Client: How does a binder cover a patch of greasy side chains while accommodating the charges around it? That is the problem at a mostly helical site on the mycothiol-dependent maleylpyruvate isomerase metal-binding domain-containing protein from Chloroflexota.

The target sequence is: MSDQDIRETYLEAGEYFASVVDQVDIDGWDEPALGEWCVRDLTGHTYRSFTTVLSYSDKPAEKVELWRPVDFFLKAFESLADPKMVAERGRAAGLEIIDDPRMMVRGFAMYVKNKLEELSDDHVMGTPVGGMRLIDYLPTRTFELIIHTMDLAKAVGVDSAPPDRGMETTLGILGQIALYRGWAPSLVLAATGRGVLPDSFSVLG

The starting nanobody, numbered sequentially along its chain, is: EVQLVESGGGLVQAGGSLRLSCVASGIISDDTYLAWYRQPPGNERDWVATITRYLPFYADSVKGRFTVSRDNAKNTLYLQMNSLEPEDTATYYCWDRTRRIWGQGTLVTVSS

Consultant: The target's Met103, Met104, Phe108 and Tyr111 offer nonpolar surface, while its Asp58, Glu96, Asp99 and Asp100 need water or polar partners. Every structure and binding outcome here comes from computation rather than experiment. Each trial modifies the best design so far, called the reference, and is compared with it.

Client: What happens with tyrosine 54 to histidine plus tyrosine 58 to threonine, in the binder's CDR2 loop?

Consultant: The pair scores below the reference. Tyr54 lies against the target's Leu54, Phe108 and Tyr111 and hydrogen-bonds to its Asp58 and the backbone of its Ser55, whereas Tyr58 only grazes target Met103. The variant has no reliable placement. A smaller ring at 54 may cover less surface, but either replacement could be responsible.

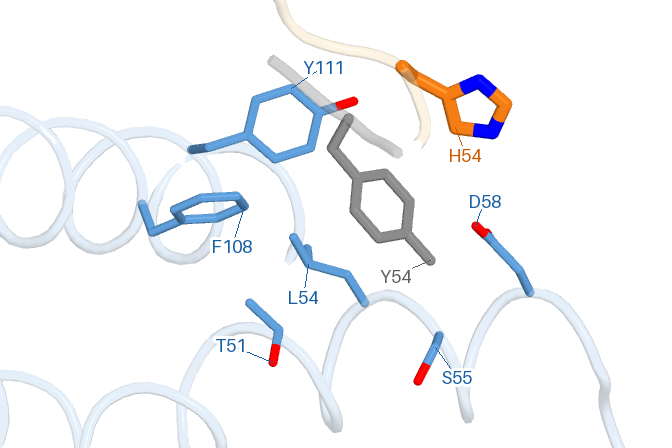
Tyrosine 54 to histidine, overlaid on the earlier pose, with the old side chain gray, the new one orange and target residues including Asp58, Phe108 and Tyr111 blue. Only one of the repeated predictions is pictured each time, with dashes for its possible hydrogen bonds; the text follows the consensus of the predictions, so the two can differ.

Client: And leucine 55 to glutamate, in the same loop?

Consultant: That is predicted to diminish binding greatly. Leu55 rests on the target's Phe108 and Tyr111, and no dependable complex emerges with glutamate. Burying a carboxylate against those rings probably costs too much hydration.

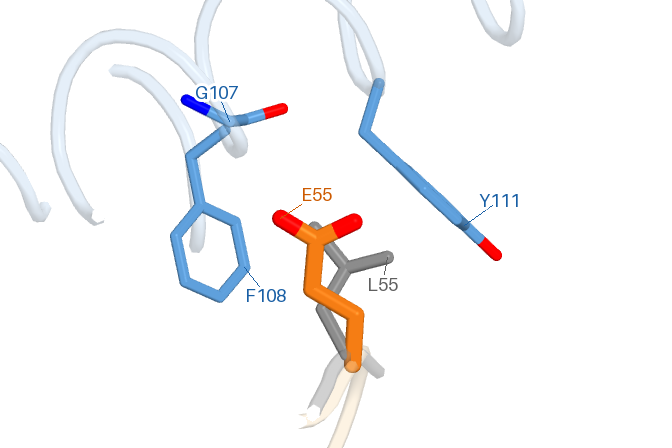
Leucine 55 to glutamate, overlaid on the earlier pose beside target Gly107, Phe108 and Tyr111.

Client: What about phenylalanine 57 to aspartate, also in CDR2?

Consultant: This is expected to be a far weaker binder. Phe57 spans the target's Met103, Met104, Gly107 and Phe108. The variant's position is uncertain, but a short, charged side chain seems ill suited to that nonpolar helix face.

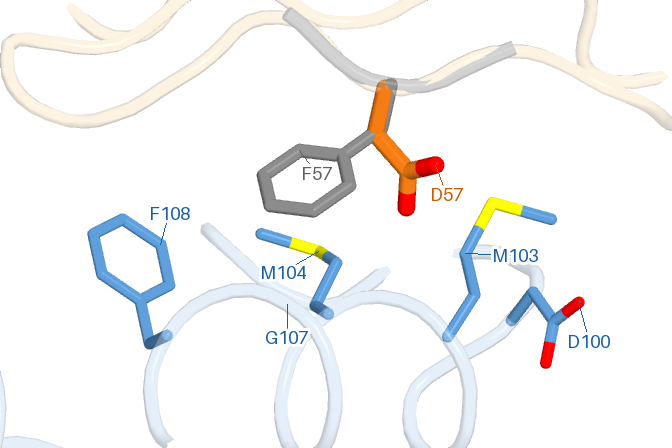
Phenylalanine 57 to aspartate, overlaid on the earlier pose near target Met103, Met104 and Phe108.

Client: In CDR1, how does tyrosine 33 to lysine fare?

Consultant: It scores about level with the reference, which stays. Tyr33 leans on the target's Glu96; lysine keeps that contact and adds a salt bridge. The attraction may only repay the cost of taking water from both charges.

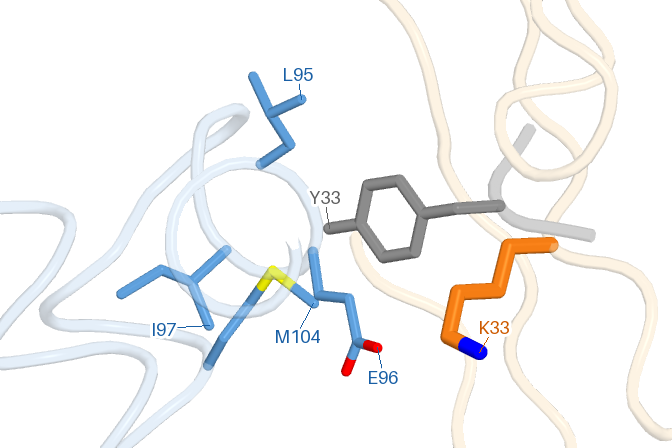
Tyrosine 33 to lysine, with target Leu95, Glu96 and Met104.

Client: And tyrosine 33 to valine?

Consultant: Valine scores above the reference and is carried forward. It hardly reaches the target's Glu96, where tyrosine makes firmer contact. The contacts do not explain the gain, though they suggest that this packing is dispensable.

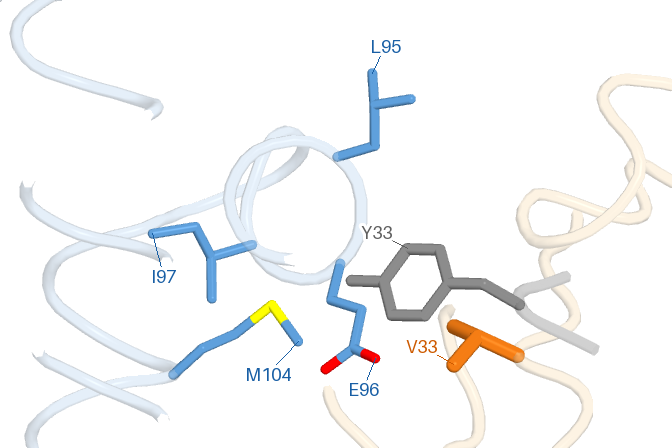
Tyrosine 33 to valine, with target Leu95, Glu96 and Met104.

Client: What does phenylalanine 57 to isoleucine do?

Consultant: It is predicted to diminish binding sharply. The reference's ring covers the target's Met103, Met104 and Phe108, while the variant cannot be placed with confidence. Being nonpolar is apparently insufficient here; the ring's flatness and reach may matter.

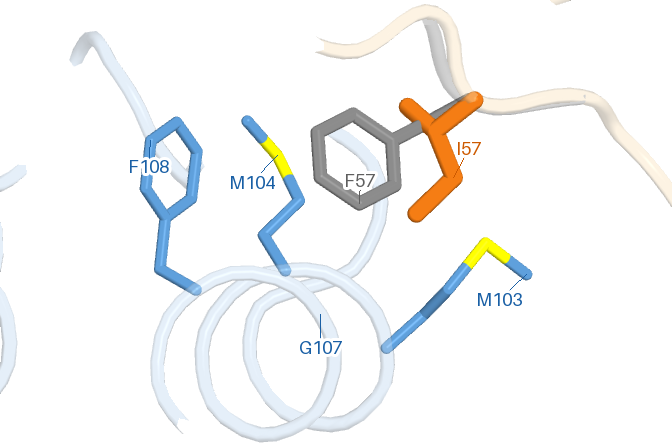
Phenylalanine 57 to isoleucine, overlaid on the earlier pose by target Met103, Met104 and Phe108.

Client: How about threonine 52 to isoleucine, in CDR2?

Consultant: That scores far below the reference. Thr52 only brushes the target's Met104 and Phe108, and the variant has no trustworthy pose. Such light contact does not explain the loss; perhaps the loop needs threonine's hydroxyl.

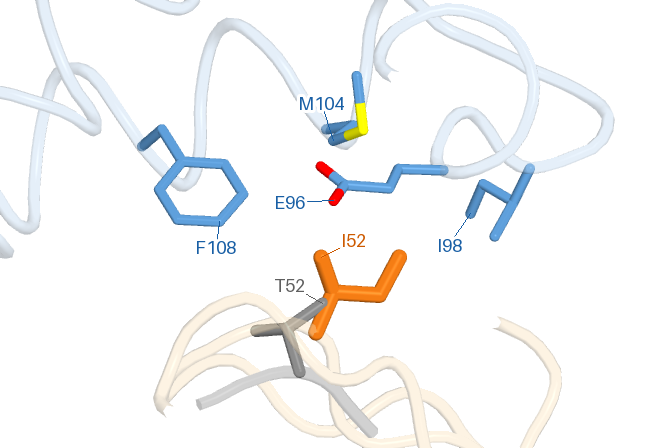
Threonine 52 to isoleucine, with target Ile98, Met104 and Phe108.

Client: What comes of tyrosine 54 to tryptophan?

Consultant: The replacement is predicted to boost binding and joins the reference. Tryptophan keeps the packing against the target's Leu54, Phe108 and Tyr111 and extends it to Thr51 and Ser55. Tyrosine's hydrogen bonds to target Ser55 and Asp58 disappear in this model, as does a salt bridge from binder Arg97 to target Asp99. The broader ring plausibly buries enough surface to outweigh those losses.

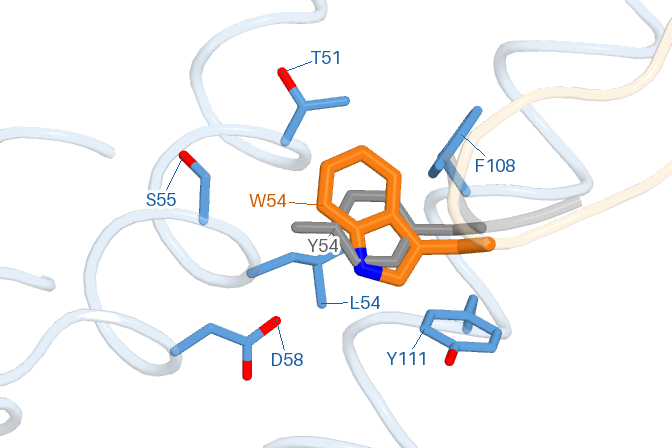
Tyrosine 54 to tryptophan, with target Thr51, Leu54, Ser55, Phe108 and Tyr111.

Client: Suppose threonine 50 to histidine accompanies phenylalanine 57 to isoleucine, both in CDR2?

Consultant: A much weaker binder is expected. In the reference, Thr50 meets the target's Ile98 and Phe57 its Met103, Met104 and Phe108; the variant's contacts are uncertain. Isoleucine alone already carries a large penalty, so histidine's effect is unknown.

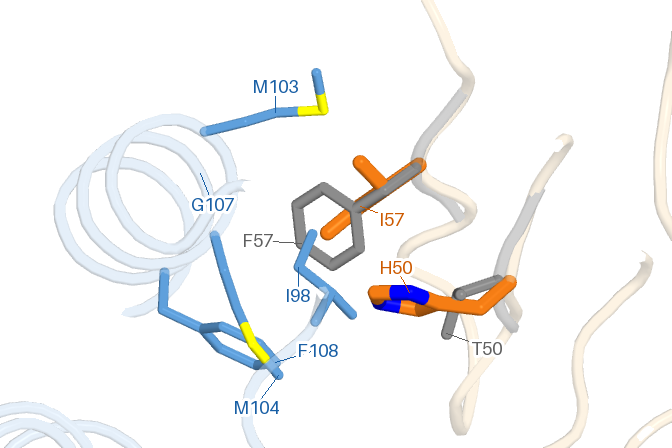
Threonine 50 to histidine and phenylalanine 57 to isoleucine, overlaid on the earlier pose near target Ile98, Met104 and Phe108.

Client: What about phenylalanine 57 to threonine together with tyrosine 58 to arginine?

Consultant: Together they are predicted to diminish binding severely. Phe57 lies across the target's Met103, Met104 and Phe108, with binder Tyr58 just skimming that Met103, and the variant has no credible placement. Losing the ring at 57 is the likelier cause, since threonine is much smaller and more polar, but arginine is not tested separately.

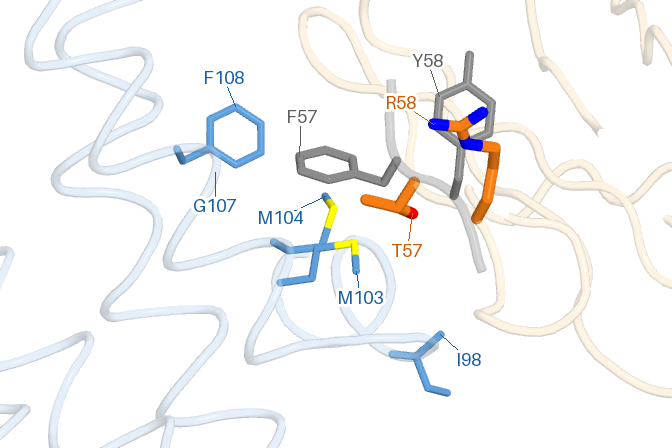
Phenylalanine 57 to threonine and tyrosine 58 to arginine, with target Met103, Met104, Gly107 and Phe108.

Client: And threonine 52 to isoleucine, now with Trp54 present?

Consultant: Again it scores far below the reference. Thr52 now sits against the target's Phe108, and isoleucine still yields no reliable complex. The position seems restrictive with either ring at 54.

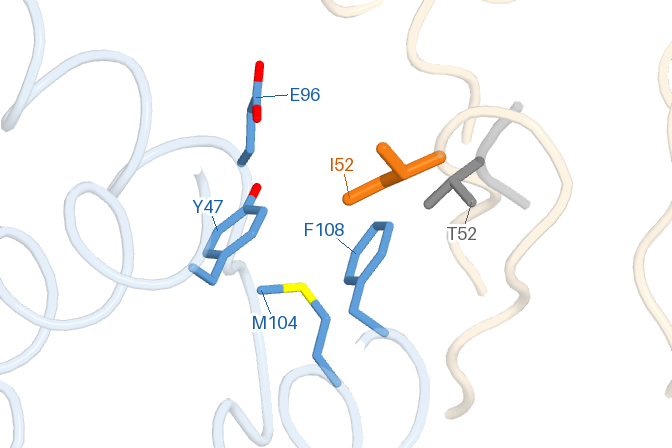
Threonine 52 to isoleucine, with target Tyr47, Met104 and Phe108.

Client: How does valine 33 to asparagine fare alongside arginine 97 to lysine, in CDR3?

Consultant: This variant is expected to be a far stronger binder, and both replacements enter the reference. Val33 has no consistent contact with the target, and asparagine only just reaches its Glu96. Arg97 rests against that glutamate and hydrogen-bonds to the backbone of target Leu95 and Ile97. Lysine instead bonds to the backbone of target Glu96 and lies against target Asp99, forming a salt bridge with it.

Other parts of the binder gain contacts too: framework Tyr37 with target Asp99, framework Trp47 with target Asp100, and Phe57 with target Gly107. Lysine's compact charged tip may suit this acidic stretch and let the surfaces settle together, although the trial cannot divide the credit between the two replacements.

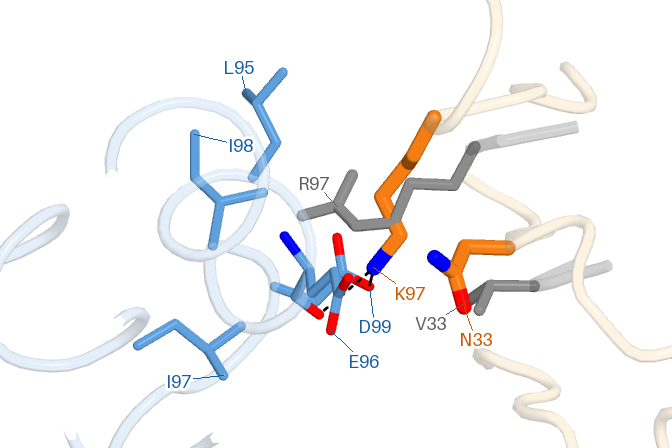
Valine 33 to asparagine and arginine 97 to lysine, with target Leu95, Glu96, Ile97 and Asp99.

Client: Back in CDR2, what does proline 56 to threonine do?

Consultant: Predicted binding is essentially unchanged, so proline stays. Neither side chain holds a lasting contact with the target. Elsewhere, binder Lys97 gains packing against target Glu96, binder Arg53 no longer sits near the like charge of target Lys59, and binder Trp54 loses touch with target Thr51. These shifts may offset one another, and the loop does not appear to depend on proline's rigidity.

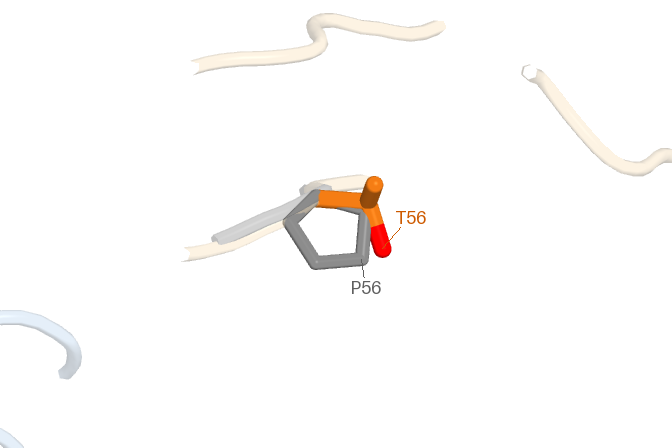
Proline 56 to threonine, with no target residue near enough to be drawn.

Client: And tyrosine 58 to leucine?

Consultant: It scores on a par with the reference and is not kept. Leucine, like tyrosine, merely brushes the target's Met103. Binder Lys97 picks up contact with target Glu96, while binder Phe57 gives up target Gly107. Position 58 seems to lie at the rim, where an aromatic ring adds little.

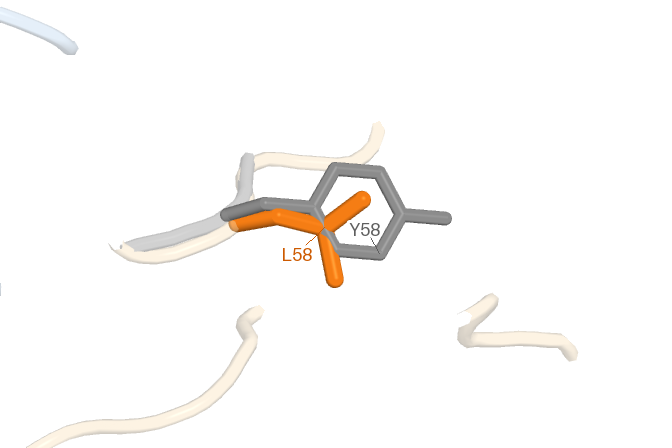
Tyrosine 58 to leucine, with no target residue within drawing range.

Client: What happens with isoleucine 28 to leucine plus asparagine 33 to tyrosine, both in CDR1?

Consultant: A binder of similar strength is expected, and the reference stands. Neither residue at 28 engages the target steadily. Where asparagine grazes target Glu96, tyrosine presses against it and hydrogen-bonds to target Tyr47. Binder Trp47 adds a hydrogen bond to target Asp99. Binder Lys97 gains one to the backbone of target Leu95, and trades packing against target Asp99 for Glu96. Extra hydrogen bonds need not help, perhaps because they replace bonds to water. The tie also hints that Asn33 is not essential.

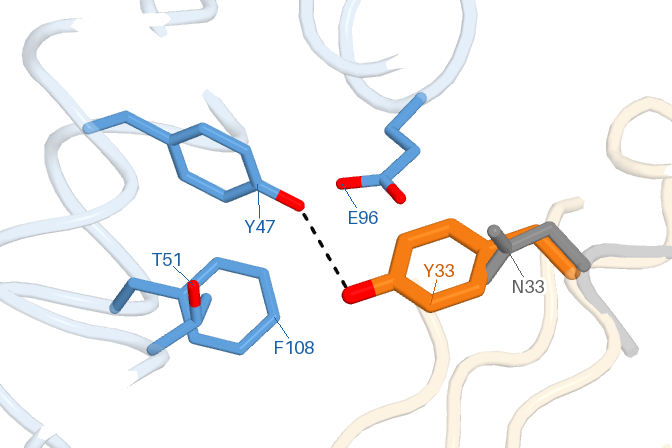
Asparagine 33 to tyrosine, with target Tyr47, Thr51, Glu96 and Phe108.

Client: How about alanine 35 to leucine, in CDR1, with phenylalanine 57 to tyrosine?

Consultant: The combination scores far below the reference. Ala35 lightly touches the target's Asp99, and Phe57 covers its Met103, Met104, Gly107 and Phe108; how the variant would sit is unclear. Tyrosine may push a hydroxyl into nonpolar surroundings, or leucine may crowd the region around that aspartate. The trial cannot tell these apart.

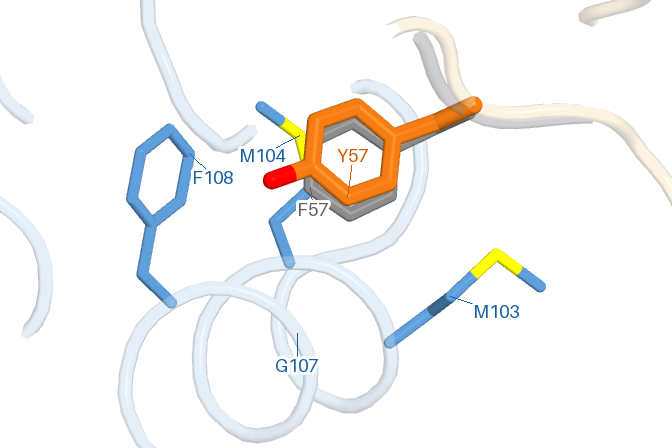
Phenylalanine 57 to tyrosine, overlaid on the earlier pose beside target Met103, Met104, Gly107 and Phe108.

Client: And phenylalanine 57 to glutamate with tyrosine 58 to leucine?

Consultant: Binding is predicted to diminish steeply. The reference has Phe57 on the same helix face, from target Met103 to Phe108, and Tyr58 at its edge, while the variant finds no convincing position. Leucine at 58 is about neutral alone, which points to glutamate. Like aspartate, it probably puts a charge where nothing can compensate for lost water.

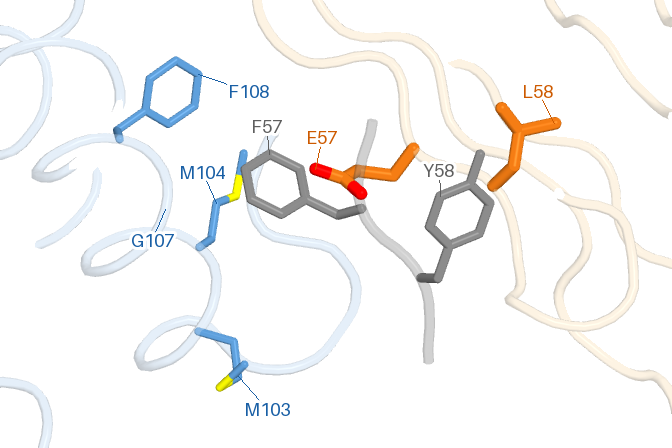
Phenylalanine 57 to glutamate and tyrosine 58 to leucine, with target Met103, Met104, Gly107 and Phe108.

Client: What comes of threonine 52 to valine, paired with arginine 100 to serine in CDR3?

Consultant: That is expected to be a much weaker binder. Thr52 rests on the target's Phe108 and Arg100 on its Leu95, and the variant's contacts cannot be trusted. Valine is nearly threonine's shape without the hydroxyl, so the result fits a role for that group, as the isoleucine trials do. Shortening Arg100 could also account for the loss.

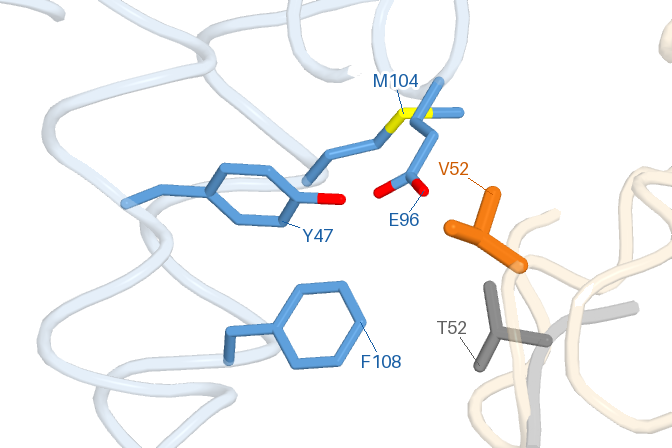
Threonine 52 to valine, with target Tyr47, Glu96, Met104 and Phe108.

Client: Which design comes out best overall?

Consultant: It is the one carrying tyrosine 33 to asparagine, tyrosine 54 to tryptophan and arginine 97 to lysine. It scores far above the starting nanobody, and its interface is predicted with confidence.

Its sequence is: EVQLVESGGGLVQAGGSLRLSCVASGIISDDTNLAWYRQPPGNERDWVATITRWLPFYADSVKGRFTVSRDNAKNTLYLQMNSLEPEDTATYYCWDKTRRIWGQGTLVTVSS

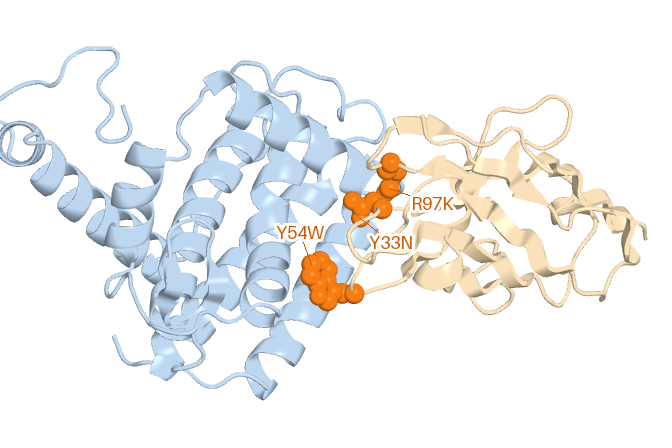
The whole final complex, with the target pale blue, the binder pale orange and the changed side chains, Asn33, Trp54 and Lys97, as orange spheres.

Client: So what does this target want from a binder?

Consultant: The predictions favor a nonpolar CDR2 surface gathered around target Phe108: a broad tryptophan ring at 54, leucine at 55 and phenylalanine at 57, with threonine kept at 52. At the edge of that patch, the final model has target Asp58 forming a salt bridge with binder Arg53 and, unlike the earlier model, a hydrogen bond with Trp54.

They also favor polar partners for target Asp99, which takes a salt bridge from binder Lys97 and hydrogen bonds from Tyr37 and Thr50. Nearby, binder Trp47 covers target Asp99, Asp100 and Met103, binder Trp95 meets target Ile98, and binder Arg100 meets target Leu95. Binder positions 28, 33, 56 and 58 appear to tolerate some change.

The predictions argue against an acidic side chain at 55 or 57, against isoleucine at 52, and against giving up Phe57, since every variant lacking it scores far below its reference.